The surface covered by the binder consisted mainly of β-strands, where valine, leucine and isoleucine side chains lay among polar ones, and was bordered by an acidic helical segment and a short loop. It belonged to an immunity MXAN-0049 protein domain-containing protein from Bacillales, and the sequence used may represent a single domain. Nothing was tested at the bench: all structures and effects on binding were computed.

The target sequence was: MNYFILSQDERIASAVEPTGVFDVIRQEWLTTEYQDELDEAVIQFDIKQKKENDYLDFLDRPIPLYSNRLKTIIHKFAPKLFVKSVVLVDRERIKQDLYWLMILPRVNCLSEQSEFHRDGSLKRLVLDPDKIGRHTIFQIEGIREPYIIIDLRLAEALLRRDFFGIRLKKVEQAGRRMSHAHD

The starting design, a 73-residue minibinder, was: MSELDEEKERILDELEDLFDAPALLVVEAVLDEMQRTGKEPKNAFKIYEKTPEGKELMKKLREYQKKIEKASR

In silico complex, binder last:
């Protein structure tokens, strides 16, 4: 099974930018232990006022937000994920747009081949596919980078649908060592 | 289809000419949350409070809230 990093397309500078996010929610609420804190009525974030605002299907700064169309496809592959509606508010244009927040499982899936800098930042990401199980979309336990990983089936489904503003990058995996080498 | 589900669809149909598709998704999400929680979300449509379309929206939200309250008794 091949895996990919899902990210926002940084080449689209006009992407809408949520502001004041951590004035509304706490970062620790983005874990499975704090779902009750998120389970209020519709959550709203203001956006940065810009001349152009493109509403990409995936926004990953400051937190991951999914368009309704993207959320719908992901939910077919992972129907048990906690999802919460979020509204992006453009007060200048009198416009509200629906997005979704998801709480993803954190999976202990690092290979021993992974490398870290002295400051603890990731130098080389290598996944151990034997540790991933059946997860189709997840985050990685043991790193500080907020990577979102998807499997090949979900990646293929996203690519067929011509989503706007997503990027996929293949992730290095631990290969099988040559088990037939008798040397 | 429940009476509340029918009323939700009627509201969305009546607002179709006043709001674009992204805004109607927000309206649908709000109606779903109102039905689930029994509460009208505070400040959900404050950006529309002075527009004719916003006044019509708030009227429909109040009507939907009353139906939720009646169904829960």
């Amino acid at each position: 099974m091949n895996y990919f990093i899902l990210s926002q397309d940084e080449r689209i500078a006009s992407a809408v930018e949520p502001t004041g996010v951590f004035d509304v929610i706490r970062q620790e609420w983005l874990t499975t232990e704090y779902q009750d804190e998120l389970d209020e009525a519709v959550i709203q974030f203001d956006i940065k006022q810009k001349k152009e605002n493109d509403y990409l299907d995936f926004l990953d700064r400051p937190i991951p937000l999914y368009s309704n169309r993207l959320k719908t496809i992901i939910h077919k592959f992972a129907p048990k994920l906690f999802v919460k509606s979020v509204v992006l508010v453009d007060r200048e244009r009198i416009k509200q747009d629906l997005y979704w927040l998801m709480i993803l499982p954190r999976v202990n899936c690092l290979s021993e081949q992974s490398e870290f800098h002295r400051d603890g930042s990731l130098k080389r990401l290598v996944l151990d596919p034997d540790k991933i199980g059946r997860h189709t979309i997840f985050q990685i336990e043991g790193i500080r980078e907020p990577y979102i990983i998807i499997d090949l089936r979900l990646a293929e489904a996203l690519l067929r649908r011509d989503f706007f503003g997503i990027r996929l990058k293949k992730v290095e995996q631990a290969g099988r060592r040559m088990s037939h080498a008798h040397d | 289809m429940s009476e509340l589900d029918e009323e939700k669809e009627r509201i969305l149909d009546e607002l179709e000419d006043l709001f674009d598709a992204p805004a109607l998704l927000v309206v649908e999400a709000v109606l779903d949350e109102m039905q689930r929680t029994g509460k009208e979300p505070k400040n959900a449509f404050k950006i529309y409070e002075k527009t004719p379309e916003g006044k019509e929206l708030m009227k429909k939200l109040r009507e939907y809230q009353k139906k939720i309250e009646k169904a829960s008794r």

On the binder's second helix, Leu25, Val26 and Ala29 gathered around target Leu98, while Glu33 and Arg36 formed salt bridges with target Lys84 and Asp39, respectively. On its third helix, Asn43 and Ala44 made backbone hydrogen bonds to target Gln44 and Gln96, and Phe45, Ile47 and Tyr48 lay against the strands. Each step mutated the best design so far, termed the current lead.

In the first step, our model estimated that Ile47→Lys greatly diminished binding. The isoleucine had rested against target Val89, Arg91, Ile94, Lys95 and Gln96, whereas the variant could not be placed reliably. A positive charge was probably ill suited to a partly hydrophobic site flanked by basic residues.

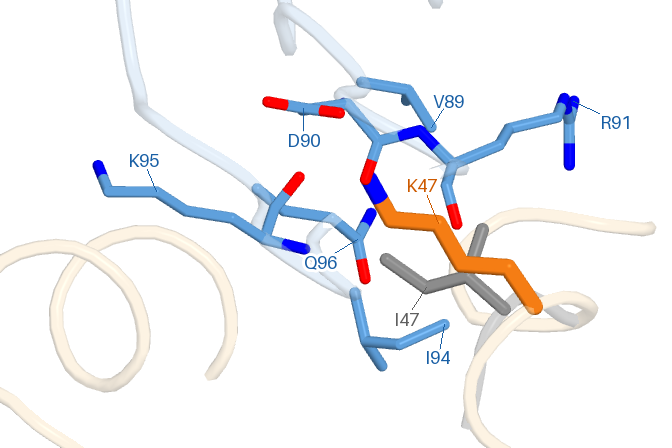
Ile47→Lys overlaid on the earlier pose, with the old side chain gray, the new one orange and target residues, including Val89, Arg91 and Ile94, blue. Here and below, any dashes link polar atoms that lie close in one sampled model; the text follows the consensus of the predictions, so the two can differ.

With Tyr48→Thr, the predicted association with the target deteriorated sharply. The tyrosine had lain against target Ile94, and no dependable pose emerged without it. Threonine was presumably too short to replace the ring, and its β-branch is also unfavorable in a helix.

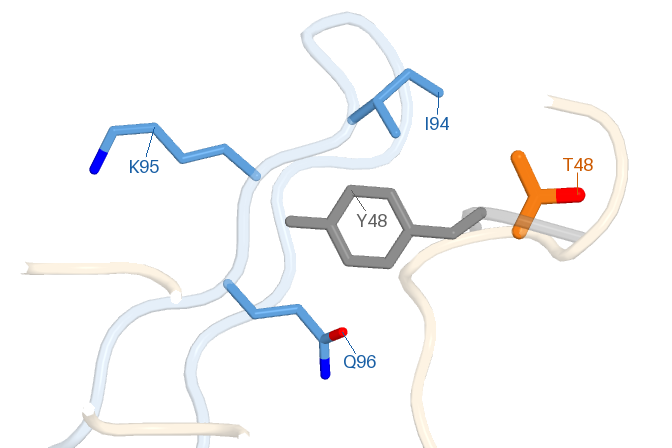
Tyr48→Thr overlaid on the earlier pose, beside target Ile94, Lys95 and Gln96.

For Ile47→Met, the prediction was that binding deteriorated. The binder adopted a different pose, in which methionine found no lasting contact with the patch around target Val89 and Ile94 or any other. Hydrophobicity alone therefore seemed insufficient, and the compact, branched shape of isoleucine may have mattered. The starting design remained the current lead.

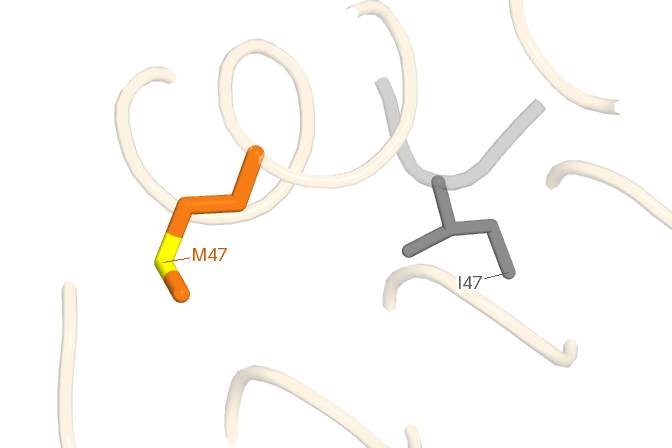
Ile47→Met with the old binder overlaid on the new pose, and no target residue near enough to draw.

The Pro41→Val variant, set against the current lead, was predicted to be a far stronger binder and replaced it. Proline, in the loop between the second and third helices, had made no persistent contact, but valine met Val42 in the target's loop. This hydrophobic pairing plausibly extended the interface, although releasing the backbone from proline's constraint may also have helped.

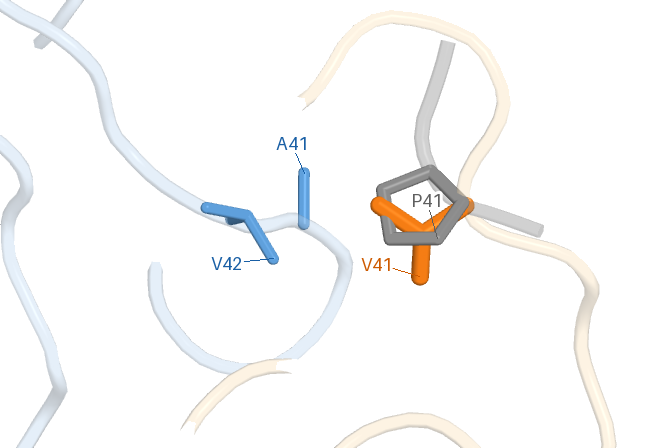
Pro41→Val beside target Ala41 and Val42.

Next came Glu33→Gln: computed binding improved, and the mutation was carried forward. Glutamate had paired with target Lys84 but also sat near the like charge of target Asp39. Glutamine hydrogen-bonded to Lys84 and to the backbone of target Glu40 and Ala41, suggesting that a neutral amide, which both donates and accepts hydrogen bonds, better suited this mixed environment. Binder Arg36 also settled against target Asp39 and binder Lys39 formed a salt bridge with target Glu40, although binder Asn43 lost its backbone bond to target Gln44.

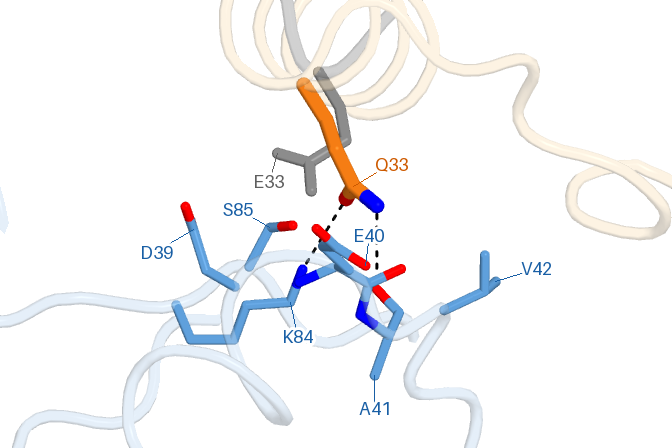
Glu33→Gln among target Asp39, Glu40, Ala41 and Lys84.

Our model estimated that Leu25→Ala, Gln33→Met, Phe45→Leu and Tyr48→Glu together weakened binding severely. No reliable pose was obtained. The set shortened a side chain touching target Leu98, removed the amide bonded to target Lys84 and replaced both aromatic rings near target Gln96, so the loss could not be assigned to any single mutation.

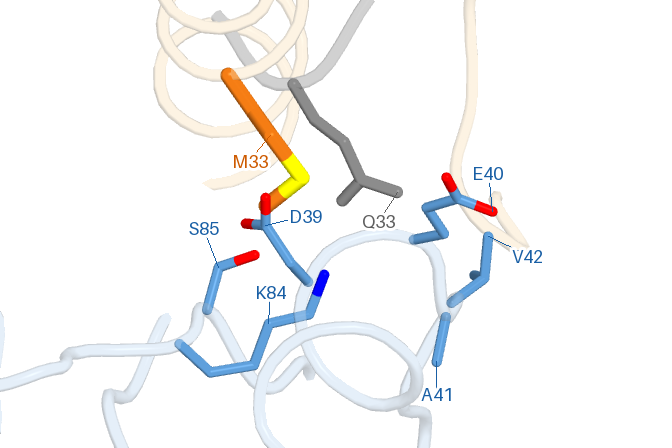
Gln33→Met overlaid on the earlier pose, near target Glu40, Ala41 and Lys84.

With Asn43→Ser, the modelled association seemed to hold, and the current lead was retained. Asparagine had only grazed target Gln44, whereas serine restored a backbone hydrogen bond to it, and binder Thr37 reached target Glu40. These gains may have been offset by the loss of a backbone bond from binder Ala44 to target Gln44 and of the contact between binder Ile47 and target Arg91.

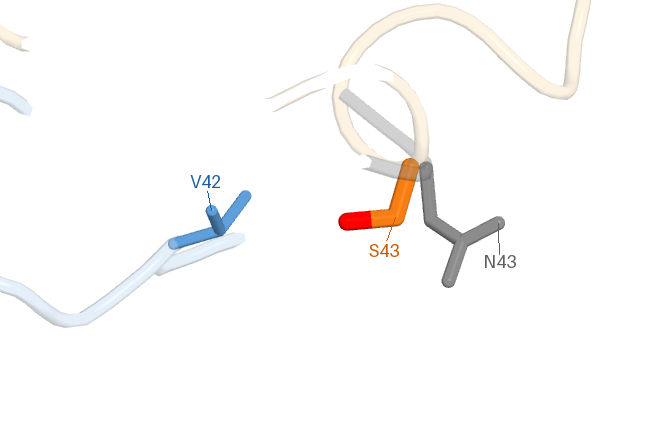
Asn43→Ser beside target Val42.

The result for Leu25→Glu was that predicted binding held steady, and the current lead stayed in place. Like leucine, glutamate lay against target Leu98, and it also reached target Asn68. Its methylene groups probably preserved enough nonpolar contact for the charge to be tolerated.

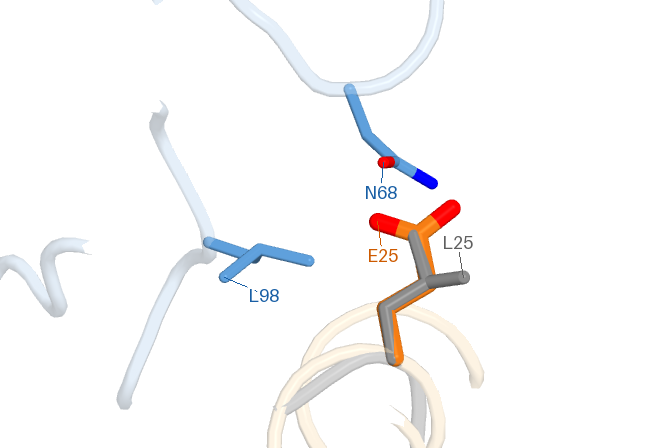
Leu25→Glu beside target Asn68 and Leu98.

Compared with the current lead, the Phe45→Gln variant was computed to be a much weaker binder. Phenylalanine had only brushed target Gln44 and Gln96, and glutamine gained a hydrogen bond to the latter. Farther away, however, binder Gln33 lost its bond to the backbone of target Glu40, and binder Arg36 and Lys39 no longer nestled against target Asp39 and Glu40. The ring may thus have supported the arrangement of the binder's helices, a role that its light target contacts would not reveal.

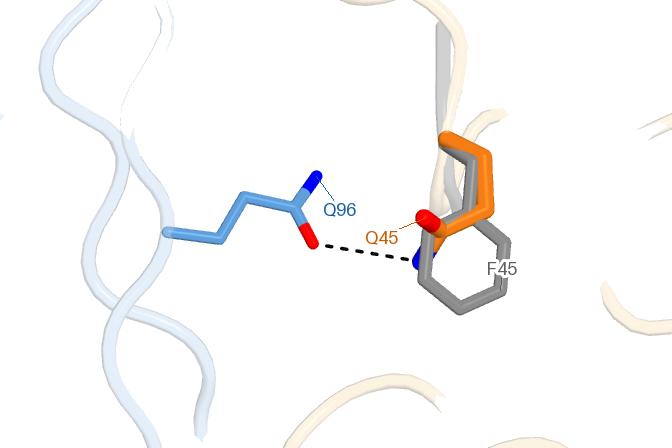
Phe45→Gln beside target Gln96.

The following step combined Leu25→Tyr, Ala29→Ser, Phe45→Ile and Tyr48→Trp: predicted binding fell far below that of the current lead. Binder positions 25 and 29 had both touched target Leu98, Phe45 had skimmed target Gln44 and Gln96, and Tyr48 had covered target Ile94 and Gln96. Bulkier rings, added polarity or the loss of Phe45 could each have contributed, but the variant gave no trustworthy pose from which to judge.

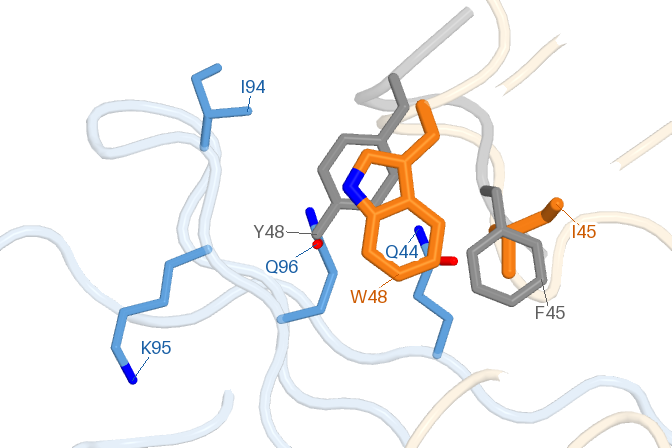
Tyr48→Trp and Phe45→Ile with target Gln44, Ile94, Lys95 and Gln96.

By our model's estimate, the combination of Leu25→Tyr, Gln33→Glu, Arg36→Lys and Ala44→Val diminished binding. Tyrosine kept the contact with target Leu98, and valine touched target Val42 while retaining the backbone bond to target Gln96, though not that to Gln44. Glutamate met target Val42 and recovered the salt bridge with target Lys84 but gave up the bonds to the target backbone, and lysine did not reproduce arginine's pairing with target Asp39. A poorer fit at the acidic border was a plausible cause, consistent with the earlier single mutation at position 33.

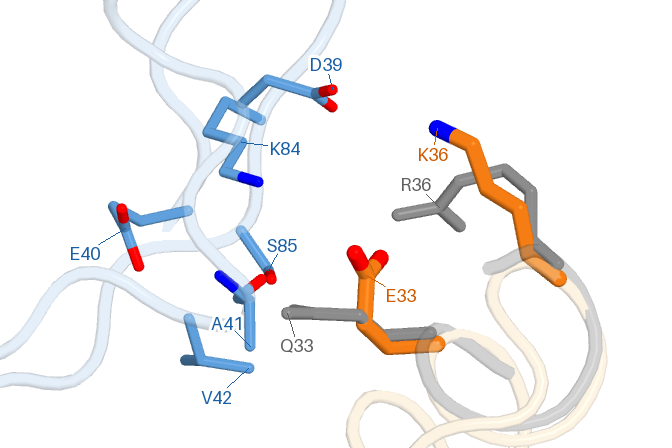
Gln33→Glu and Arg36→Lys among target Asp39, Glu40, Val42 and Lys84.

With Gln35→Ala, the computed association appeared essentially unchanged. Neither residue at this position in the second helix engaged the target consistently, which probably explained the tolerance. Binder Asn43 regained its backbone bond to target Gln44 without evident benefit, and the mutation was not kept.

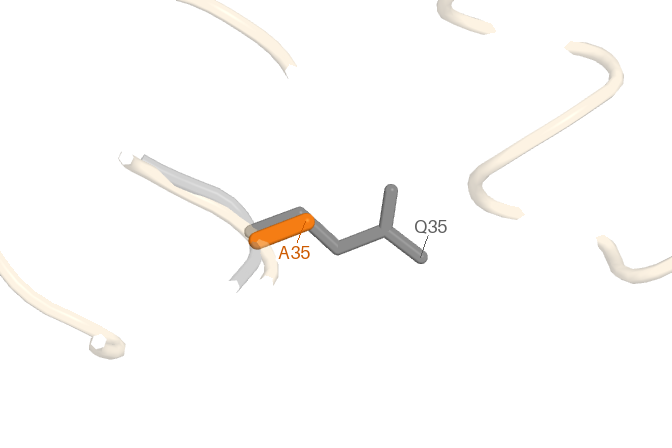
Gln35→Ala, with no target residue near enough to draw.

For Arg36→Lys, Ala44→Gln, Phe45→His and Ile47→Gln, introduced together, the prediction was a steep decline in binding. In the current lead, Arg36 had paired with target Asp39, Ala44 had made backbone bonds to target Gln44 and Gln96, Phe45 had lightly touched the same two residues, and Ile47 had occupied the patch around target Val89 and Ile94. The variant could not be positioned with any certainty. Exchanging three nonpolar side chains of the third helix for polar ones may have undermined its fit against the strands, but the individual effects were not separable.

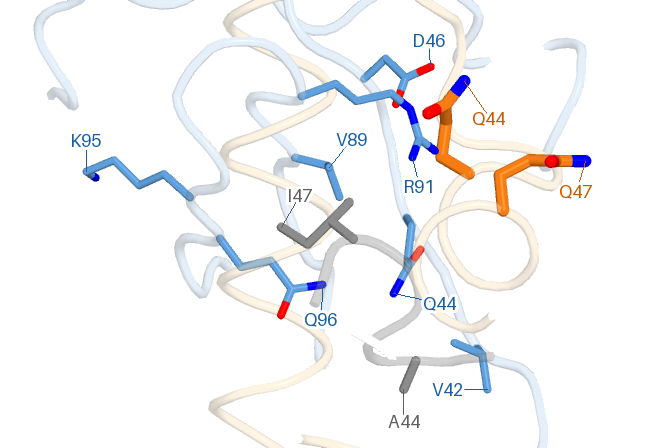
Ile47→Gln and Ala44→Gln overlaid on the earlier pose, near target Val42, Gln44, Val89, Arg91 and Gln96.

The Tyr48→Val variant was modelled as a weaker binder than the current lead. Tyrosine had lain against target Ile94 and Gln96, which valine scarcely reached. As with threonine, a short, branched side chain seemed unable to span the distance to the strand.

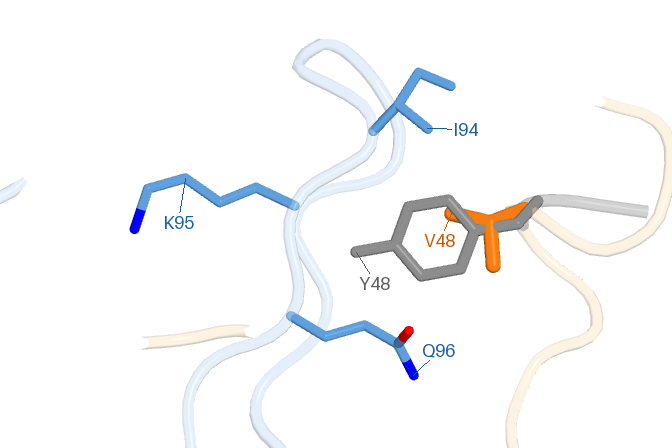
Tyr48→Val beside target Ile94, Lys95 and Gln96.

Then came Pro22→Tyr: predicted binding deteriorated relative to the current lead. Proline, in the second helix, had made only glancing contact with target Gln96 and Asp97. The variant took up a different pose in which tyrosine had no stable partner on the target, so the larger ring may have been hard to accommodate, although the contacts did not establish a cause.

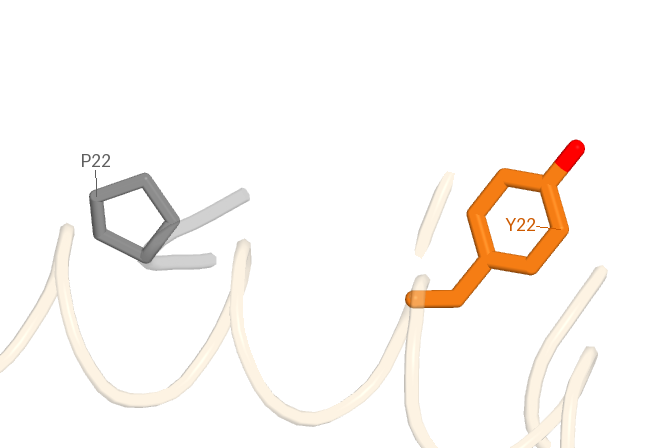
Pro22→Tyr with the old binder overlaid on the new pose, and no target residue near enough to draw.

Our model estimated that Leu25→Glu, Glu40→Asp, Asn43→Ser and Lys50→Asp together boosted binding, and this variant became the current lead. As before, Glu25 touched target Asn68 as well as Leu98, and Ser43 made a backbone bond to target Gln44, which asparagine had merely grazed. Binder positions 40 and 50, both in loops, had no lasting target contact before or after. Elsewhere, binder Ala29 reached target Trp100 and binder Thr37 met target Glu40, while binder Lys39 lost its salt bridge to target Glu40, Ala44 its backbone bond to target Gln44, and Ile47 its contact with target Arg91. Because the mutations at positions 25 and 43 had each been neutral alone, the gain may have arisen from their combination or from the loop mutations; the contacts did not settle which.

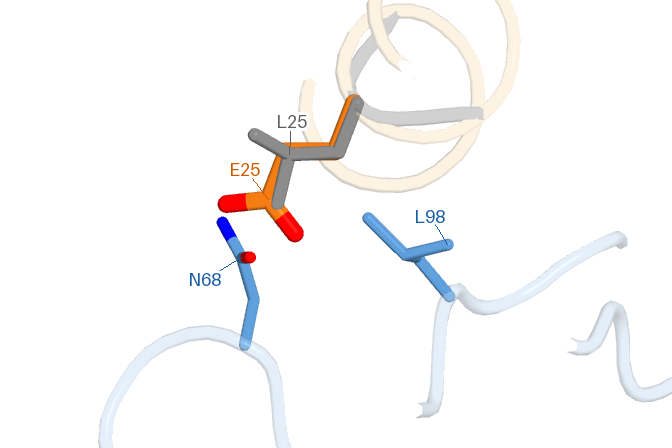
Leu25→Glu beside target Asn68 and Leu98.

With Ile47→Gln, the computed association deteriorated greatly, and the mutation was discarded. Isoleucine had rested on target Val89, Ile94 and Gln96, and the variant yielded no credible pose. Glutamine, like lysine and methionine, is longer and more flexible than isoleucine, which again suggested that this site called for a compact, branched hydrophobic side chain.

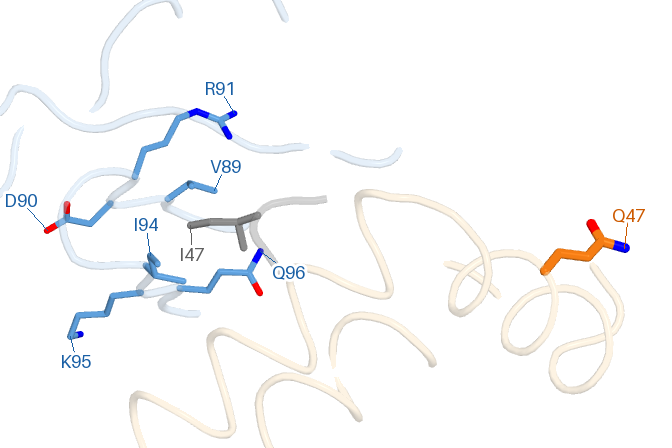
Ile47→Gln overlaid on the earlier pose, among target Val89, Arg91, Ile94 and Gln96.

The best design overall carried Leu25→Glu, Glu33→Gln, Glu40→Asp, Pro41→Val, Asn43→Ser and Lys50→Asp. It was predicted to bind far better than the starting design, and its interface was modelled with confidence.

Its sequence was: MSELDEEKERILDELEDLFDAPALEVVEAVLDQMQRTGKDVKSAFKIYEDTPEGKELMKKLREYQKKIEKASR

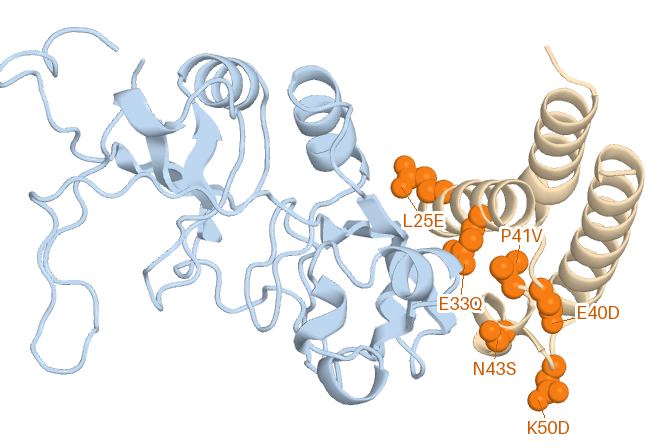
The whole final complex, with the target pale blue, the binder pale orange and the side chains that differ from the start shown as orange spheres.

Taken together, the predictions favored a binder that set well-fitted nonpolar side chains against the target's strands and loop. Binder position 47 was best served by isoleucine, lying on target Val89, Ile94 and Gln96, and position 48 by tyrosine, which reached target Ile94 and Gln96. Valine at position 41, facing target Val42, gave the largest predicted gain of any step. Phenylalanine was preferred at position 45 despite its slight contact with the target, possibly for structural reasons. Binder Val26 and Ala29 covered target Leu98, although neither was varied alone, and position 25 accepted either leucine or glutamate.

At the acidic border, the predictions favored a neutral amide at binder position 33, bonded to target Lys84 and the backbone of target Glu40 and Ala41. Arginine at position 36 maintained the salt bridge with target Asp39, and lysine there was examined only alongside other mutations. The small residues at binder positions 43 and 44 supplied backbone hydrogen bonds to target Gln44 and Gln96. The choices to avoid, by the same predictions, were long, flexible side chains at binder position 47, short β-branched ones at 48, a polar amide at 45, a bulky aromatic ring at 22 and a negative charge at 33.